Client: The target is a Fic family protein from Actinomycetes, possibly a single domain: MITRSAGFVFDQLRQDRYLQHLDRDRFIKRLAYHYDQVNYLHPFREGNGRTQRFFFDSLATAAGWWLDWTQITGAVNDAASRTATEDHDLTALQEMLAVILTPAPHHRQPRP

The starting binder is a nanobody: EVQLVESGGGLVQPGGSLRLSCAASGFTFSLGHVGWFRQAPGQEREFVALIFKSGRVADYSDSARGRFTISRDNAKNTVYLQMNSLKPEDTGVYFCAARDPGSSLKIEGFSYWGQGTQVTVSS

Co-folded model of the target and the binder:
Amino acid sequence: MITRSAGFVFDQLRQDRYLQHLDRDRFIKRLAYHYDQVNYLHPFREGNGRTQRFFFDSLATAAGWWLDWTQITGAVNDAASRTATEDHDLTALQEMLAVILTPAPHHRQPRP
Amino acid sequence: EVQLVESGGGLVQPGGSLRLSCAASGFTFSLGHVGWFRQAPGQEREFVALIFKSGRVADYSDSARGRFTISRDNAKNTVYLQMNSLKPEDTGVYFCAARDPGSSLKIEGFSYWGQGTQVTVSS
């Protein structure tokens, strides 16, 4: 089950070109979608979300972005995730990700 | 010009309640993310609560969690802080603040501040 969920997550990201070459607004929307999918499918087995954060940090870095998790608390993450899962509404996740998303440390912007 | 005006402060006994309001003018339709901060005499301003633009997500300091509730009415361009179970250590000037889009959620990312409203919790 977890292996099937991880495979599905990676296949979806591959089809979405690993979120490469997106402007900020599109990157936030696509990231929120995949973030919600990972929250729903639980493809990682850790209880505190460390593997999930590392996964999305790696994805974002490769796409030219940095996620600054120090800008939010676990309570904010939990609340935003709940509205996505329970209400089928990505707005709160998009708002959260927009707060933490910055250009990668080299100050480069992804090319269109 | 952007203005934020706090109201609802006052003198209250320990265990009492107050509801603060932050009314905004000069913004187009709605405030972005809004925070409440407080400052006791001789202290730095400290974070109390934050509400996202959508109103769906809120965050609180450890001292406020469970006692204070932040909310917003975007139709009125107003943010509220309901403060229950007030303690003497809650005494201070309470400021609402709004940030520029894309700025930090930490205090340095808030560019628009109200003048503050005094809250005094004393017997």

How does it sit?

Consultant: It lies against a mostly helical patch. All structures and binding changes here are computational predictions, not observations. Numbering runs sequentially along each chain, without an antibody scheme.

In the binder's CDR2, Phe52 rests on target Val76, Glu95 and Met96, and Val57 on target Val76, Ala80 and Ala92. Binder Ser54 and Asp59 hydrogen-bond to target Glu95 and Thr73 respectively, while binder Arg56 forms a salt bridge with target Asp89. In CDR3, Ser104 and the Leu105 backbone hydrogen-bond to target Gln71, and the leucine side chain meets target Val99.

Client: What do the swaps K53R and L105V do in the first trial?

Consultant: They are expected to hurt badly. Binder Lys53 only grazes target Glu95, whereas Leu105 holds target Gln71 and Val99. The shorter valine may not reach as well, but the variant has no reliable pose, and either swap could be responsible.

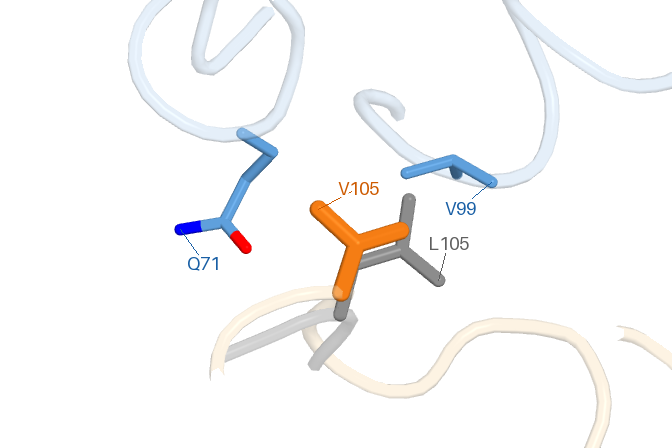
L105V near target Gln71 and Val99, with the old side chain gray, the new one orange and target residues blue. Here and below, any dashes link polar atoms that lie close in one sampled model; the text goes by what most predictions agree on, which may be fewer bonds.

Client: And P101F?

Consultant: That is predicted to bind worse. Pro101 in CDR3 makes no lasting target contact, and the variant cannot be placed with confidence, so contacts don't explain the loss.

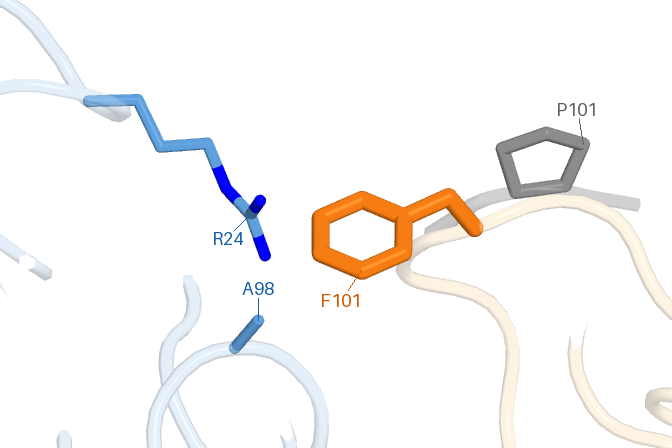
P101F with target Arg24 and Ala98.

Client: What about R99Y with L105W?

Consultant: Much worse binding is predicted. Binder Arg99 brushes target Val99, the residue that binder Leu105 leans on. Two large aromatics may crowd that spot, though there is no dependable pose to confirm it.

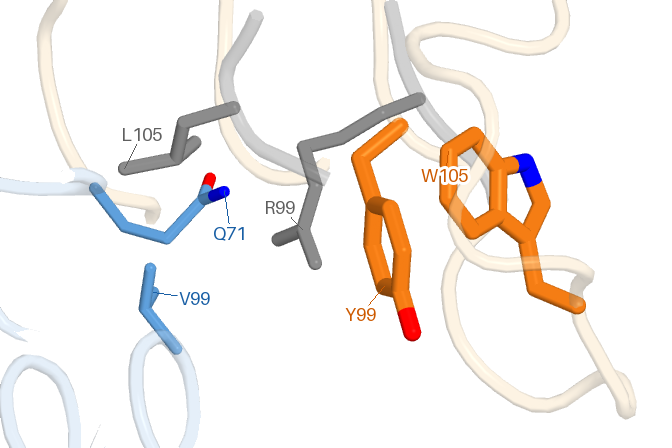
L105W and R99Y, laid onto the earlier design's pose, with target Gln71 and Val99.

Client: How does H33S fare?

Consultant: It is expected to hurt. His33 in CDR1 lightly touches target Glu95 and Val99, and with serine the placement is uncertain. Perhaps the ring supports the neighboring loops.

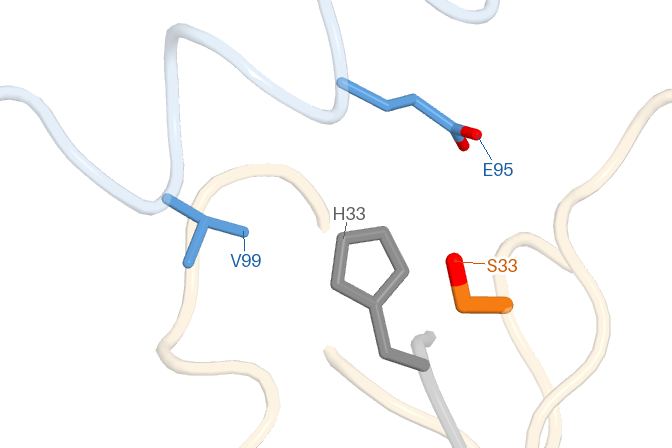
H33S beside target Glu95 and Val99.

Client: And R56K with V57I?

Consultant: This pair is predicted to bind better and becomes the best design so far. Lysine keeps the salt bridge to target Asp89, and isoleucine covers the same target Val76, Ala80 and Ala92, while binder Phe52 loses target Met96. Charge and hydrophobic character are preserved, and the contacts don't reveal which swap helps.

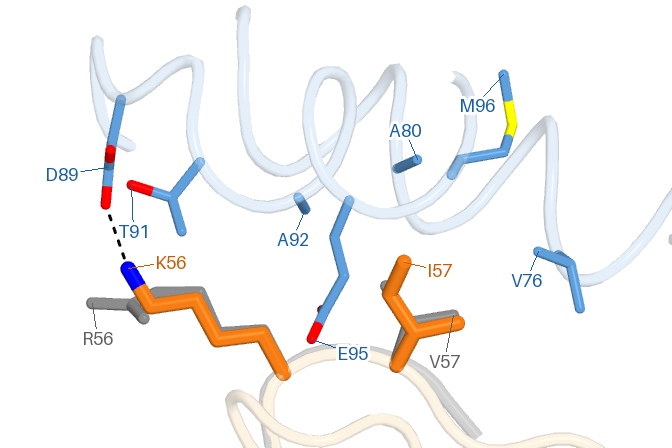
V57I and R56K with target residues including Val76, Ala80, Asp89 and Ala92.

Client: Building on that, what does F52H do?

Consultant: It is expected to hurt greatly. Binder Phe52 now sits against target Val76, Glu95 and Val99, while the histidine variant finds no convincing pose. A smaller, more polar ring probably suits this largely greasy surface poorly.

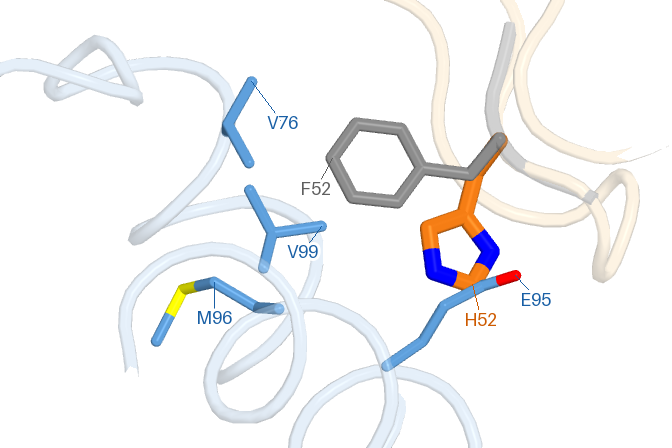
F52H, laid onto the earlier design's pose, with target Val76, Glu95, Met96 and Val99.

Client: What about S54T?

Consultant: Predicted binding is worse. Threonine keeps both hydrogen bonds to target Glu95 and adds packing against it, so the contacts leave the decline unexplained.

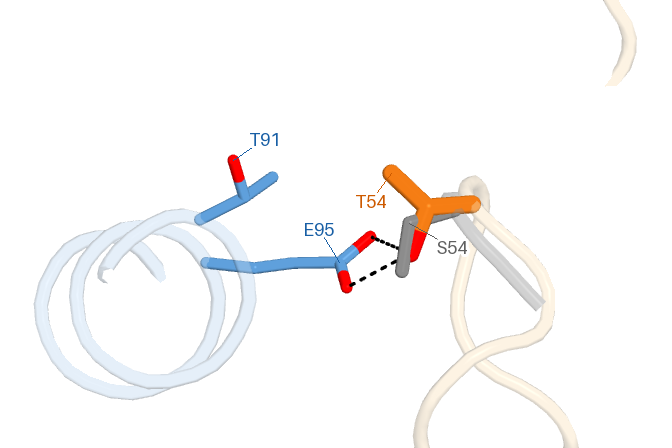
S54T with target Thr91 and Glu95.

Client: And V34M with I57V?

Consultant: Predicted binding is about the same, and neither swap is kept. Binder position 34 has no steady target contact either way. At binder position 57, valine trades target Ala92 for Ala79, while binder Phe52 trades target Val99 for Met96. Either branched side chain seems acceptable here.

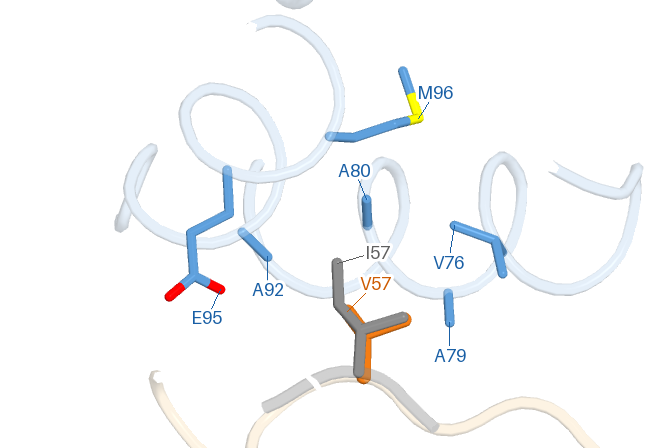
I57V with target residues including Val76, Ala79, Ala80 and Ala92.

Client: How do S54T and P101F do together?

Consultant: They are predicted to bind far worse. With no trustworthy pose, the fate of binder Ser54's bonds to target Glu95 is unknown. Each swap is unfavorable alone in earlier trials, so their costs may add.

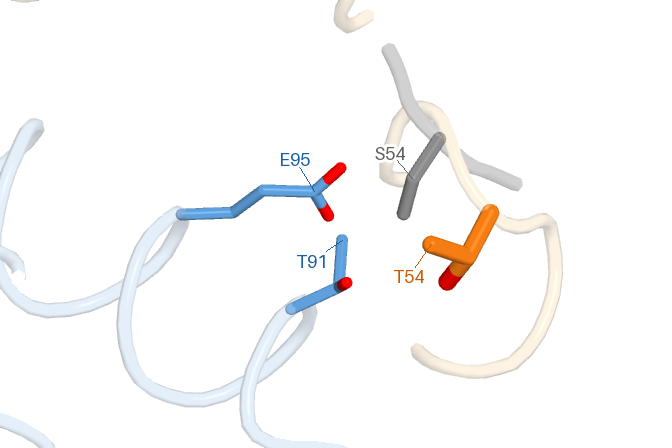
S54T beside target Thr91 and Glu95.

Client: And S54T with I57V?

Consultant: That pairing is expected to hurt severely. It alters both the residue bonded to target Glu95 and the one covering target Val76, Ala80 and Ala92, and no clear pose emerges. CDR2 may tolerate the two changes poorly in this setting.

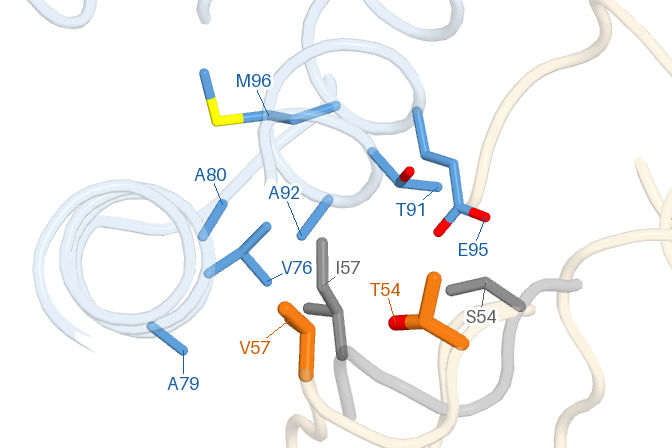
I57V and S54T with target residues including Val76, Ala80, Ala92 and Glu95.

Client: What does L105G do?

Consultant: Far worse binding is predicted, with no settled pose. Glycine removes the side chain resting on target Val99 and probably loosens the backbone that bonds to target Gln71. This lone swap shows that the leucine itself matters.

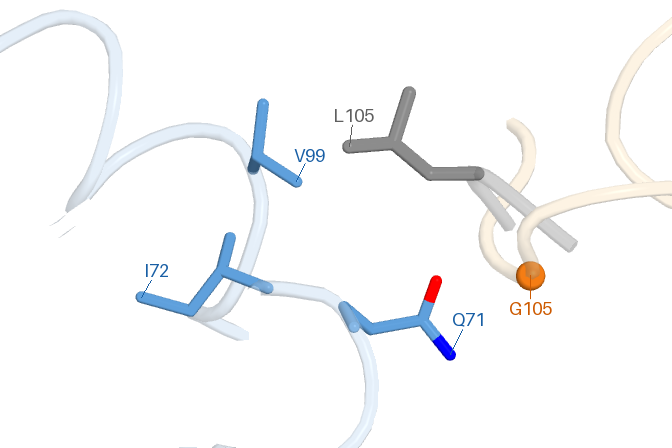
L105G, laid onto the earlier design's pose, with target Gln71, Ile72 and Val99.

Client: And R99A?

Consultant: It is expected to help, and joins R56K and V57I in the best design so far. Binder Arg99 only skims target Val99, and alanine makes no steady contact, but CDR2 shifts. Binder Phe52 exchanges target Val76 and Val99 for Ala92 and Met96, binder Lys56 gains target Thr83, and binder Ile57 loses target Val76. Removing a bulky, charged side chain may let the nanobody settle differently.

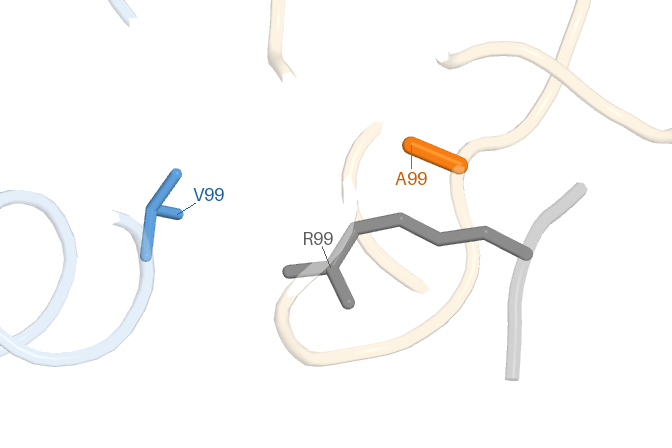
Binder swap R99A with target Val99.

Client: What about S54K with S103Y?

Consultant: They are expected to hurt a great deal, and the pose becomes uncertain. Binder Ser54 bonds to target Glu95, and binder Ser103 just reaches target Gln71 and Val99. Lysine might seem a match for glutamate, but either larger side chain could lack room.

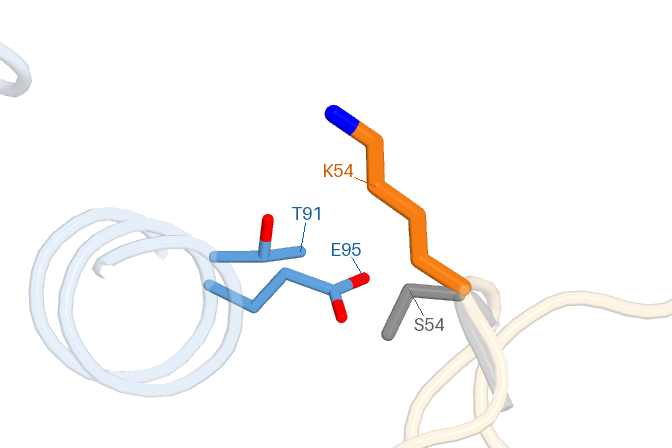
S54K with target Thr91 and Glu95.

Client: How about I57V with P101F?

Consultant: The variant is predicted to bind better, so both carry forward. Binder Ile57 by now scarcely meets target Ala79, whereas valine nestles against target Val76, Ala79 and Ala80. Unlike proline, binder Phe101 lies on target Glu95 and Ala98. Binder Lys56 gains a salt bridge to target Asp87 and binder Asp59 a hydrogen bond to target Thr73, although binder Ser54 and Ser104 each lose a hydrogen bond. Neither swap helps in earlier trials, so they may depend on R99A or on each other.

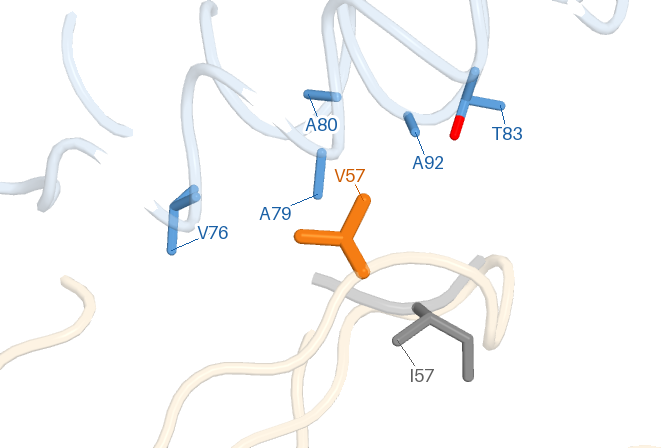
I57V with target Val76, Ala79, Ala80, Thr83 and Ala92.

Client: And S54T with F101Y?

Consultant: These are expected to help, giving a new best design so far. Binder Ser54 has only glancing contacts at this stage, while threonine fits against target Thr91 and Ala92. Tyrosine keeps the ring on target Glu95 and Ala98 and adds a hydrogen bond to that glutamate's backbone. Threonine may fit now because the loop sits differently, but the credit cannot be divided.

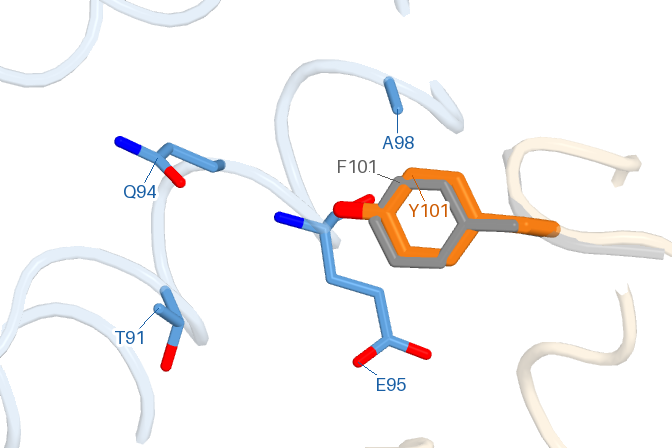
F101Y with target Thr91, Gln94, Glu95 and Ala98.

Client: What do K56F and K106N do?

Consultant: The prediction is worse binding. Phenylalanine gives up the salt bridge to target Asp87 and most contact with target Thr83. Binder Lys106 lies along target Gln71, which the shorter asparagine hardly reaches. Either loss could matter, despite a new backbone hydrogen bond from binder Thr54 to target Glu95.

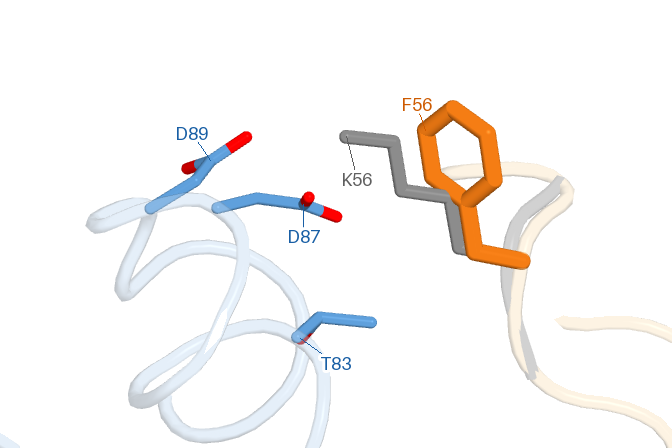
K56F with target Thr83, Asp87 and Asp89.

Client: And G102D with L105Q?

Consultant: They are predicted to bind much worse, without a reliable pose. Binder Gly102 sits at the edge of target Ala98 and Val99, and binder Leu105 covers target Ile72 and Val99. Charged or polar groups probably suit this hydrophobic patch badly.

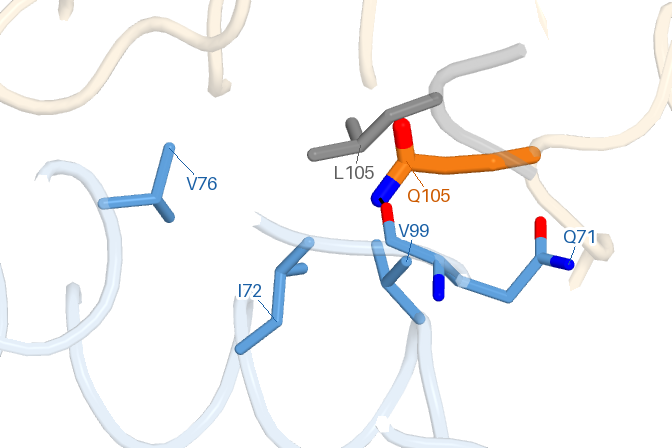
L105Q with target Gln71, Ile72, Val76 and Val99.

Client: Which design is best overall?

Consultant: The one carrying S54T, R56K, R99A and P101Y, with position 57 back at valine: EVQLVESGGGLVQPGGSLRLSCAASGFTFSLGHVGWFRQAPGQEREFVALIFKTGKVADYSDSARGRFTISRDNAKNTVYLQMNSLKPEDTGVYFCAAADYGSSLKIEGFSYWGQGTQVTVSS

It is predicted to bind far better than the start, with a confidently modelled interface.

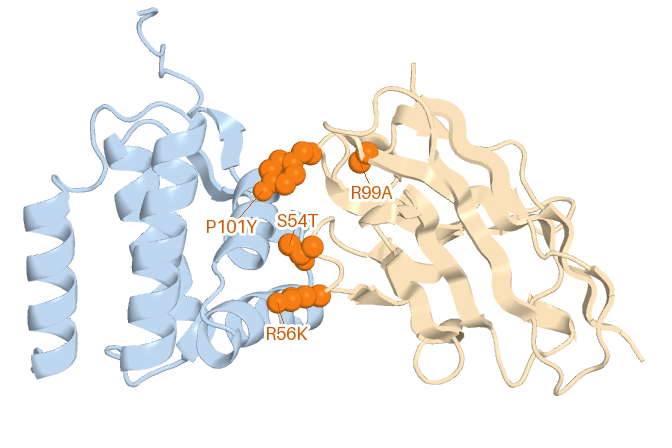
The final complex, with the target pale blue, the binder pale orange and side chains that differ from the start as orange spheres.

Client: So what does this target want from a binder?

Consultant: The predictions favor a hydrophobic center: binder Phe52 on target Val76 and Met96, a branched side chain at binder position 57 on target Val76 and Ala80, and binder Leu105 on target Ile72 and Val99. Around it, they favor a positive charge at binder position 56 near target Asp87 and Asp89, and the best design retains binder Asp59 at target Thr73 and binder Ser104 and Lys106 at target Gln71.

They also prefer a small residue at binder position 99. An aromatic at 101 and threonine at 54 appear in improved designs only once that alanine is present, so treat them as dependent on context. Avoid histidine at 52, serine at 33 and replacing Leu105, and be wary of large or charged additions at binder positions 54, 102 and 103.